# Side-chain swaps in a minibinder against heat shock protein 15

Heat shock protein 15 is a small bacterial RNA-binding protein. The site considered here spanned helices and loops rich in arginine and lysine, with a tryptophan among them, and faced two helices of a 63-residue minibinder.

Target sequence: MSDQVRIDKWLWAARFFKTRGMAKKAIEGGKIQYNGGKVKTSKTVEVGAMIEVPQGWDRLVVEVLALSDQRRGAPEAQKLYQETQESRERREHEAETRRLGNQGMTPPPGRPDKKQRRNIHRFQRQDADS

Starting binder sequence: SEDEEDIEFFFRMGNYLNEIYDLVEDDAERGDRDAQEILRILDAMDMYLFNLGRARGYAEFDQ

A model of the two together, with the target as the first chain:
């Protein structure tokens, strides 16, 4: 029995895209890189491969930890991959640069600790008390 | 629970649609028009099931 899983199916099973068709469109649109290169939707995924995927405003590079041809909940999907340290560090540096740039501009009052300093924050404000 | 059974039903349906997708995608990639139409319908059904799960408030279908 073949344990091969196409990248379009793997991305769907890993919950990066809601449907197989959306995953295929992203691959065809050049939004997905496999080990640093463009791939076809039919490329079979290998454990240990590095896949760059869009997620919101960010791009993540993840290492494939396991293969699956089944889509289930987020806990099962999260077992299929792990973000690389390089990807995490890049996102932290981009967030720090954005924070430092904001210090050079005087935004509306209150940029206190919003209880998080993580990814790109689309809102300028934190409504933690609402 | 009834929510857990409902969520499991949606997962099973999506995975069955994916199996049908697998059966016809080679023909569609070779240009078979009926297979291509089947893929479009399967993708629409998958999106519909996703939206049903979300409409029922299941967090498993928020993304």
């Amino acid at each position: 029995m073949s344990d091969q899983v196409r990248i379009d199916k793997w991305l769907w099973a890993a919950r990066f895209f809601k449907t197989r068709g959306m995953a295929k469109k992203a691959i065809e649109g050049g939004k997905i890189q496999y080990n640093g290169g463009k791939v076809k939707t039919s490329k079979t995924v290998e454990v240990g491969a590095m896949i760059e995927v869009p997620q919101g405003w960010d791009r993540l590079v993840v290492e494939v930890l396991a293969l699956s041809d089944q889509r289930r909940g987020a806990p099962e999907a999260q077992k299929l991959y792990q973000e690389t340290q390089e990807s995490r560090e890049r996102r932290e540096h981009e967030a720090e640069t954005r924070r430092l740039g904001n210090q050079g501009m005087t935004p509306p009052p209150g940029r206190p600790d919003k209880k998080q300093r993580r990814n790109i924050h689309r809102f300028q404000r934190q409504d933690a008390d609402s | 629970s009834e929510d857990e059974e409902d969520i499991e039903f949606f997962f099973r349906m999506g995975n069955y649609l994916n199996e049908i997708y697998d059966l016809v995608e080679d023909d569609a990639e070779r240009g078979d028009r009926d297979a291509q139409e089947i893929l479009r319908i399967l993708d629409a059904m998958d999106m519909y099931l996703f939206n049903l799960g979300r409409a029922r408030g299941y967090a498993e279908f928020d993304q």

None of these binders was made or assayed; all structures and binding effects were computed. Each variant was compared with the parent, meaning the best design up to that point, and its swaps were carried forward only where stated.

## p.Asn18Asp/p.Glu25Val

In binder helix 1, Asn18 lay against target Trp12 and hydrogen-bonded to Arg20. Binder Glu25 formed salt bridges with target Arg6, Arg20 and Lys24, close to the like-charged Asp8. Adding the swaps was predicted to make little difference to binding. The new Asp18 paired with target Lys9 and Arg20, while target Arg6 touched binder Val25 and gained a salt bridge to binder Asp26. The new ion pairs may have offset those lost.

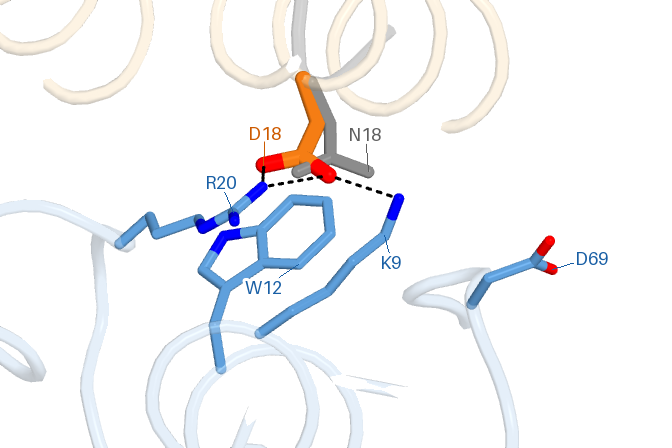
The p.Asn18Asp swap (old side chain gray, new orange), with target Lys9, Trp12, Arg20 and Asp69 in blue. Dashes in these pictures mark polar contacts in a single prediction; the description keeps to bonds found in a majority of the models.

## p.Phe11Pro/p.Asp43Glu

Binder Phe11, in helix 1, rested on target Arg72 and Gly73. In helix 2, Asp43 hydrogen-bonded to target Thr19 and the Gly21 backbone. This variant was modelled as a severely compromised binder. Pro11 only grazed target Arg71, Glu43 touched target Gly21 without either hydrogen bond, and binder Glu8 lost its salt bridge to target Arg72. Proline probably disturbed the helix as well as removing the aromatic ring, and glutamate may have been too long.

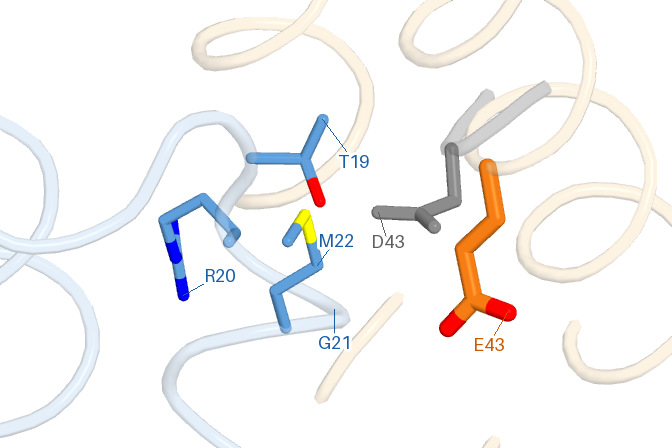
The p.Asp43Glu swap beside target Thr19, Arg20, Gly21 and Met22.

## p.Glu29Ile/p.Gln63Ser

Glu29, in binder helix 1, paired with target Arg6 and Lys24, whereas the binder's terminal Gln63 only brushed target Arg15, Lys18 and Arg71. These swaps hurt predicted binding. Ile29 found no lasting contact, Ser63 remained peripheral, and binder Glu25 stopped packing against target Arg6. The lost salt bridges probably outweighed a new hydrogen bond from binder Asn15 to target Gln70.

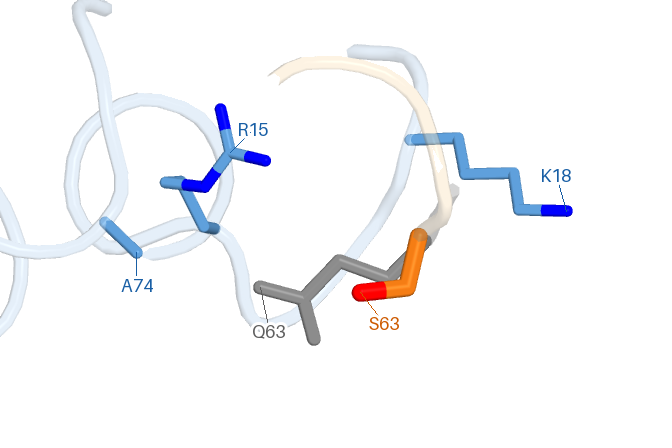
The p.Gln63Ser swap with target Arg15, Lys18 and Ala74.

## p.Asn15Gln/p.Phe50Tyr

In binder helix 1, Asn15 touched target Gln70 and hydrogen-bonded to the Arg71 backbone; in helix 2, Phe50 lay against target Lys18. With both swaps introduced, much looser binding was expected. Gln15 lost the hydrogen bond and scarcely reached target Gln70, while Tyr50 kept the lysine contact. The extra methylene at position 15 may have misplaced the amide, although a cost from tyrosine could not be excluded.

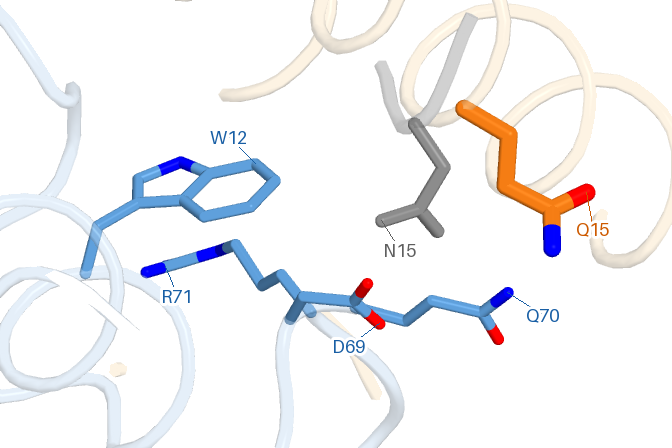
The p.Asn15Gln swap with target Trp12, Asp69, Gln70 and Arg71.

## p.Tyr21Phe/p.Asp22His

Tyr21, in binder helix 1, leaned on target Arg20 and Lys24, and its neighbour Asp22 formed salt bridges with target Lys9 and Arg20. Adding these swaps was predicted to weaken binding greatly. Phe21 retained only target Arg20, and His22 made no stable contact. A largely neutral histidine was probably a poor substitute for a carboxylate between two positive charges.

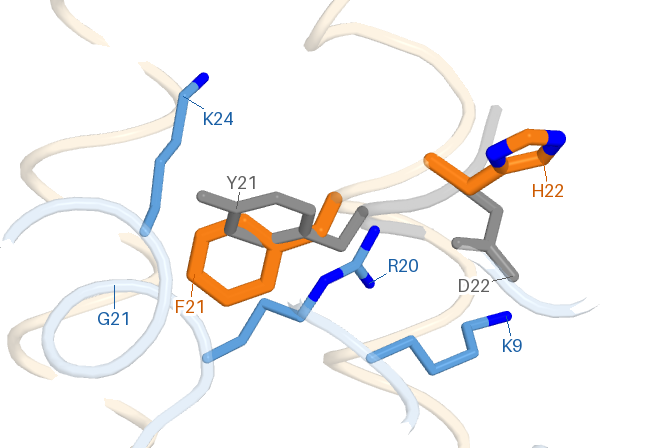
The p.Tyr21Phe/p.Asp22His swaps with target Lys9, Arg20, Gly21 and Lys24.

## p.Phe11Met/p.Tyr21Lys

Two binder rings were replaced: Phe11, against target Arg72 and Gly73, and Tyr21, against target Arg20 and Lys24. The variant behaved computationally as a far poorer binder. Met11 kept only target Arg72, and Lys21 hardly met the surface. Binder Glu8 and Glu29 each lost a salt bridge and Asp43 a hydrogen bond, although binder Glu19 and Met47 gained contacts with target Gln70 and Met22, respectively. Reduced packing and a positive charge facing a basic site could both have contributed.

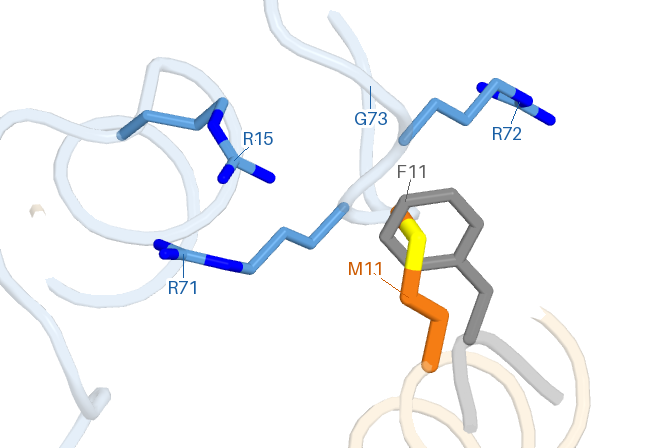
The p.Phe11Met swap with target Arg15, Arg71, Arg72 and Gly73.

## p.Tyr21Trp/p.Glu25Val

Binder Tyr21 and Glu25, a helical turn apart, both contacted target Arg20 and Lys24; the glutamate also paired with target Arg6, near Asp8. Together the swaps helped predicted binding, and this variant became the parent. Trp21 covered target Arg20 and Gly21, and Val25 rested on target Arg6. Binder Asp26 gained a salt bridge to that arginine, while binder Glu29 lost its bridge to target Lys24. The broader ring and the removal of an acid near target Asp8 may have acted together, since Val25 had brought no net gain alongside Asp18.

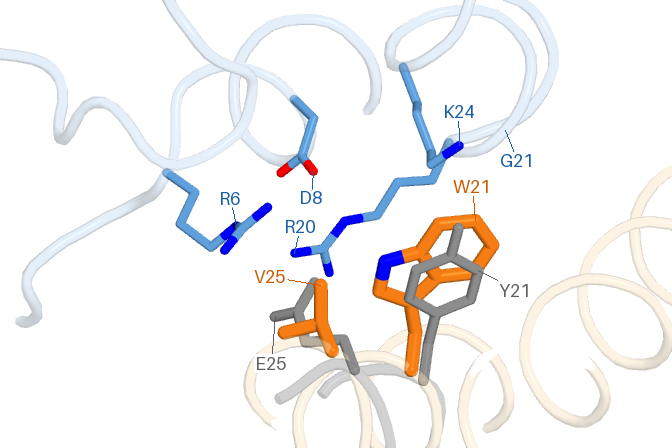
The p.Tyr21Trp/p.Glu25Val swaps with target Arg6, Asp8, Arg20, Gly21 and Lys24.

## p.Phe11Trp/p.Asp62Asn

Binder Phe11 still sat on target Arg72 and Gly73, while Asp62, in the binder's tail, skimmed target Lys18. When these swaps were introduced, computed binding held steady. Trp11 preserved both contacts, and Asn62 had no persistent partner. Either flat aromatic ring apparently suited this target loop.

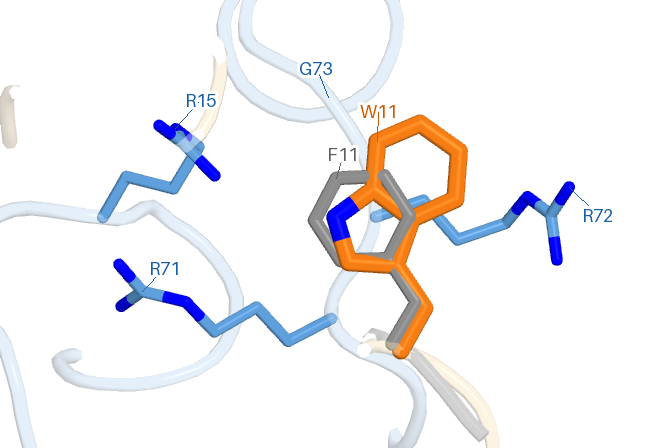
The p.Phe11Trp swap with target Arg15, Arg71, Arg72 and Gly73.

## p.Trp21Tyr/p.Asp46Met

Binder Trp21 lay over target Arg20 and Gly21, and Asp46, in helix 2, touched target Thr19. Adding the swaps was expected to make binding much weaker. The binder could not be placed reliably, so contacts offered no explanation. Restoring tyrosine undid part of the previous change, but its presence in the starting design suggested that Met46, or the combination, also carried a cost.

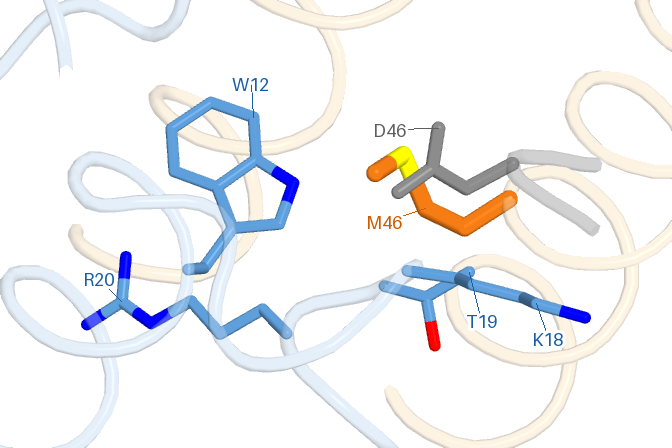
The p.Asp46Met swap, with the variant laid onto the parent's pose, beside target Trp12, Lys18, Thr19 and Arg20.

## p.Asn18Ser/p.Asp62Ile

Binder Asn18 sat among target Lys9, Trp12 and Arg20, hydrogen-bonding to the arginine; binder Asp62 lightly touched target Lys18. The variant was modelled as roughly equivalent to the parent. Ser18 kept target Trp12 and bonded to Arg20 through both side chain and backbone, while Ile62 made no regular contact. A small polar residue seemed sufficient at binder position 18.

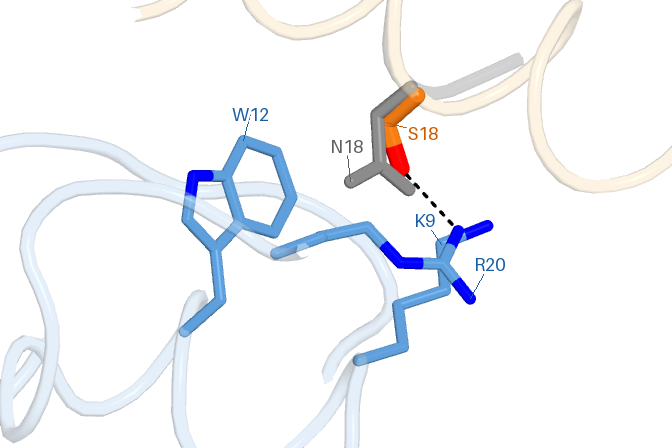
The p.Asn18Ser swap with target Lys9, Trp12 and Arg20.

## p.Asn18Phe/p.Val25Lys

Binder Asn18, between target Lys9, Trp12 and Arg20, was exchanged along with Val25, which touched target Arg6. This pair badly hurt predicted binding, and no dependable arrangement of the complex emerged. Phenylalanine may have crowded a polar niche, and lysine may have been repelled by the nearby arginines.

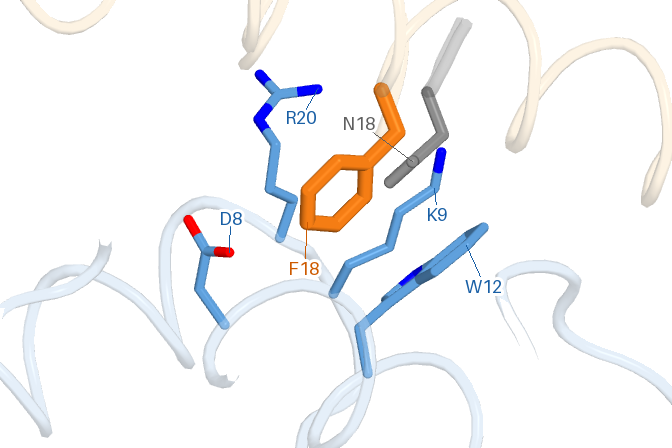
The p.Asn18Phe swap with target Asp8, Lys9, Trp12 and Arg20.

## p.Glu19Asp/p.Gln63Leu

Glu19, in binder helix 1, scarcely touched target Gln70, and the backbone of binder Gln63 hydrogen-bonded to target Arg71. With the swaps in place, binding was expected to stay about level. Asp19 formed a salt bridge with target Lys9, and Leu63 kept the backbone bond, which presumably needed no particular side chain. The backbone of binder Asn18 also bonded to target Arg20. Why these additions brought no benefit was unclear.

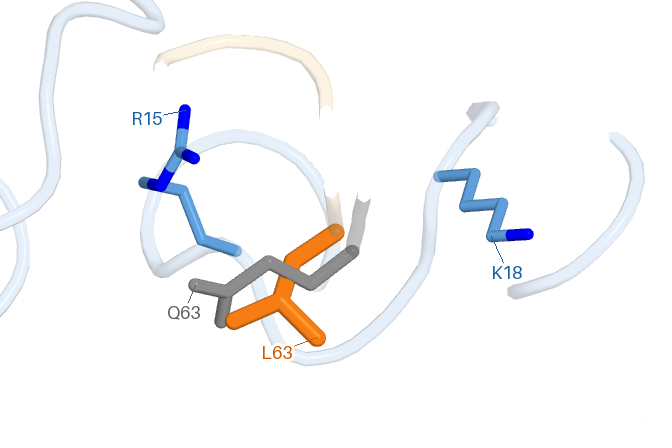
The p.Gln63Leu swap with target Arg15 and Lys18.

## p.Asn18Trp/p.Phe50Gln

Binder Asn18 contacted target Lys9, Trp12 and Arg20, and binder Phe50 rested against target Lys18. Adding these swaps was predicted to weaken binding sharply, and the binder's position became uncertain. As with phenylalanine, bulk at binder position 18 was a plausible cause, though losing the ring at position 50 may also have mattered.

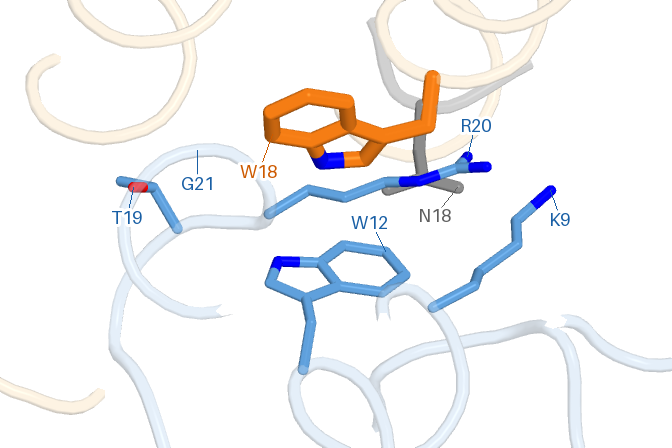
The p.Asn18Trp swap with target Lys9, Trp12, Thr19, Arg20 and Gly21.

## p.Phe11Leu/p.Asp62Leu

Leucine replaced both binder Phe11, on target Arg72 and Gly73, and binder Asp62, at the edge of target Lys18. The variant was modelled as a compromised binder. Leu11 made only glancing contacts, and binder Asp43 lost its bond to the target Gly21 backbone, although the Leu62 backbone bonded to target Arg15 and Arg71. A branched aliphatic group probably could not reproduce the flat face of a ring.

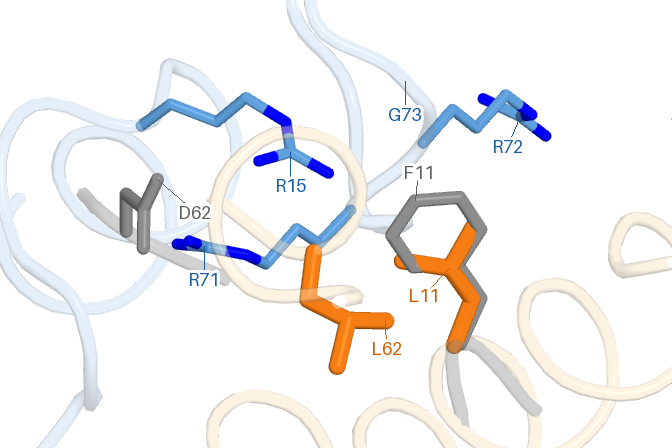
The p.Phe11Leu/p.Asp62Leu swaps with target Arg15, Arg71, Arg72 and Gly73.

## p.Trp21Met/p.Asp46Gln

Binder Trp21 covered target Arg20 and Gly21, whereas binder Asp46 reached only target Thr19. These swaps helped predicted binding, and the variant became the parent. Met21 stayed against target Arg20, while Gln46 touched target Trp12 and Thr19 and hydrogen-bonded to the Arg20 backbone. Binder Asn18 gained hydrogen bonds to target Arg20 and the Asp69 backbone, and binder Glu29 recovered its salt bridge to target Lys24. Glutamine may have combined the reach that aspartate lacked with the polarity that methionine lacked at position 46, but its effect was not separated from that of Met21.

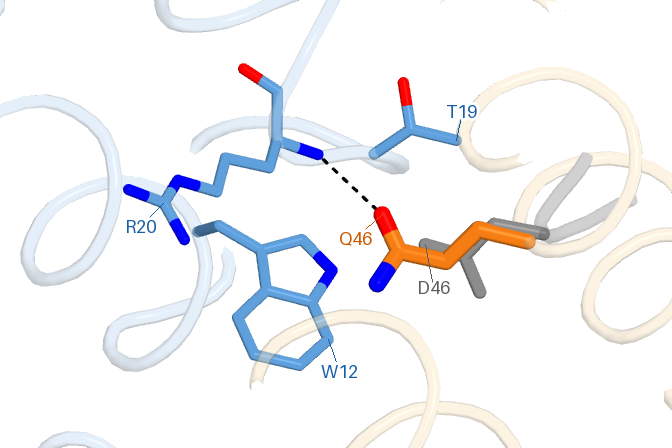
The p.Asp46Gln swap, with the earlier binder laid onto the variant's pose, beside target Trp12, Thr19 and Arg20.

## p.Glu29Trp/p.Asp43Thr

Binder Glu29, though near target Asp8, paired with target Arg6 and Lys24 and hydrogen-bonded to Thr41. Binder Asp43 bonded to target Thr19 and the Gly21 backbone. Once both were replaced, far looser binding was predicted, with no trustworthy model of the complex. Removing two well-connected acids probably deprived each helix of an anchor.

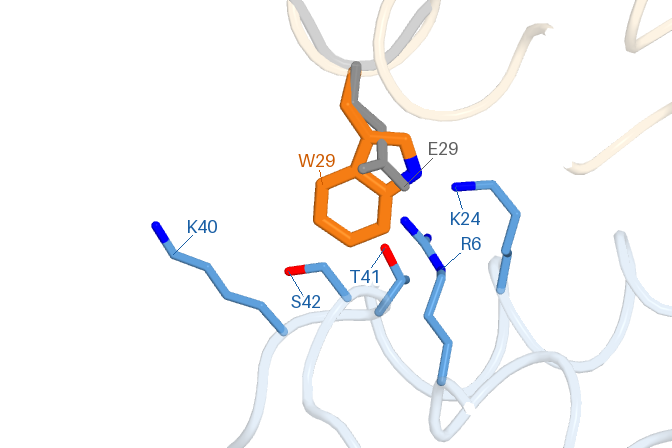
The p.Glu29Trp swap, with the variant laid onto the parent's pose, beside target Arg6, Lys24 and Thr41.

## The resulting design: p.Tyr21Met/p.Glu25Val/p.Asp46Gln

The best design arose from p.Tyr21Trp/p.Glu25Val followed by p.Trp21Met/p.Asp46Gln. It was predicted to bind better than the start, through a confidently modelled interface.

Final binder sequence: SEDEEDIEFFFRMGNYLNEIMDLVVDDAERGDRDAQEILRILDAMQMYLFNLGRARGYAEFDQ

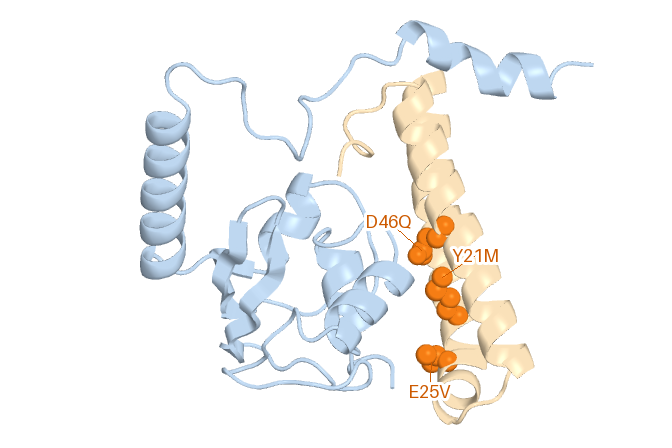
The whole final complex, with the target pale blue, the binder pale orange and side chains differing from the start as orange spheres.

## What the predictions favored

Because the swaps came in pairs, preferences at single positions remained inferences. The predictions favored binder acids at 8, 22, 26 and 29, facing target arginines and lysines, and short hydrogen-bonding residues at 15 (asparagine) and 43 (aspartate). Placement seemed to matter more than net charge, since each improvement removed an acid, leaving valine at 25 against target Arg6 and glutamine at 46 reaching target Trp12 and the Arg20 backbone.

They also favored an aromatic ring at binder position 11, a small polar residue at 18, and keeping Phe50 against target Lys18. Tryptophan or methionine at binder position 21 suited target Arg20, while the tail positions 62 and 63 appeared permissive. The predictions argued against bulky rings at 18, non-aromatic residues at 11, lysine at 21 or 25, lengthening the side chains at 15 or 43, and giving up the acids at 22, 29 or 43.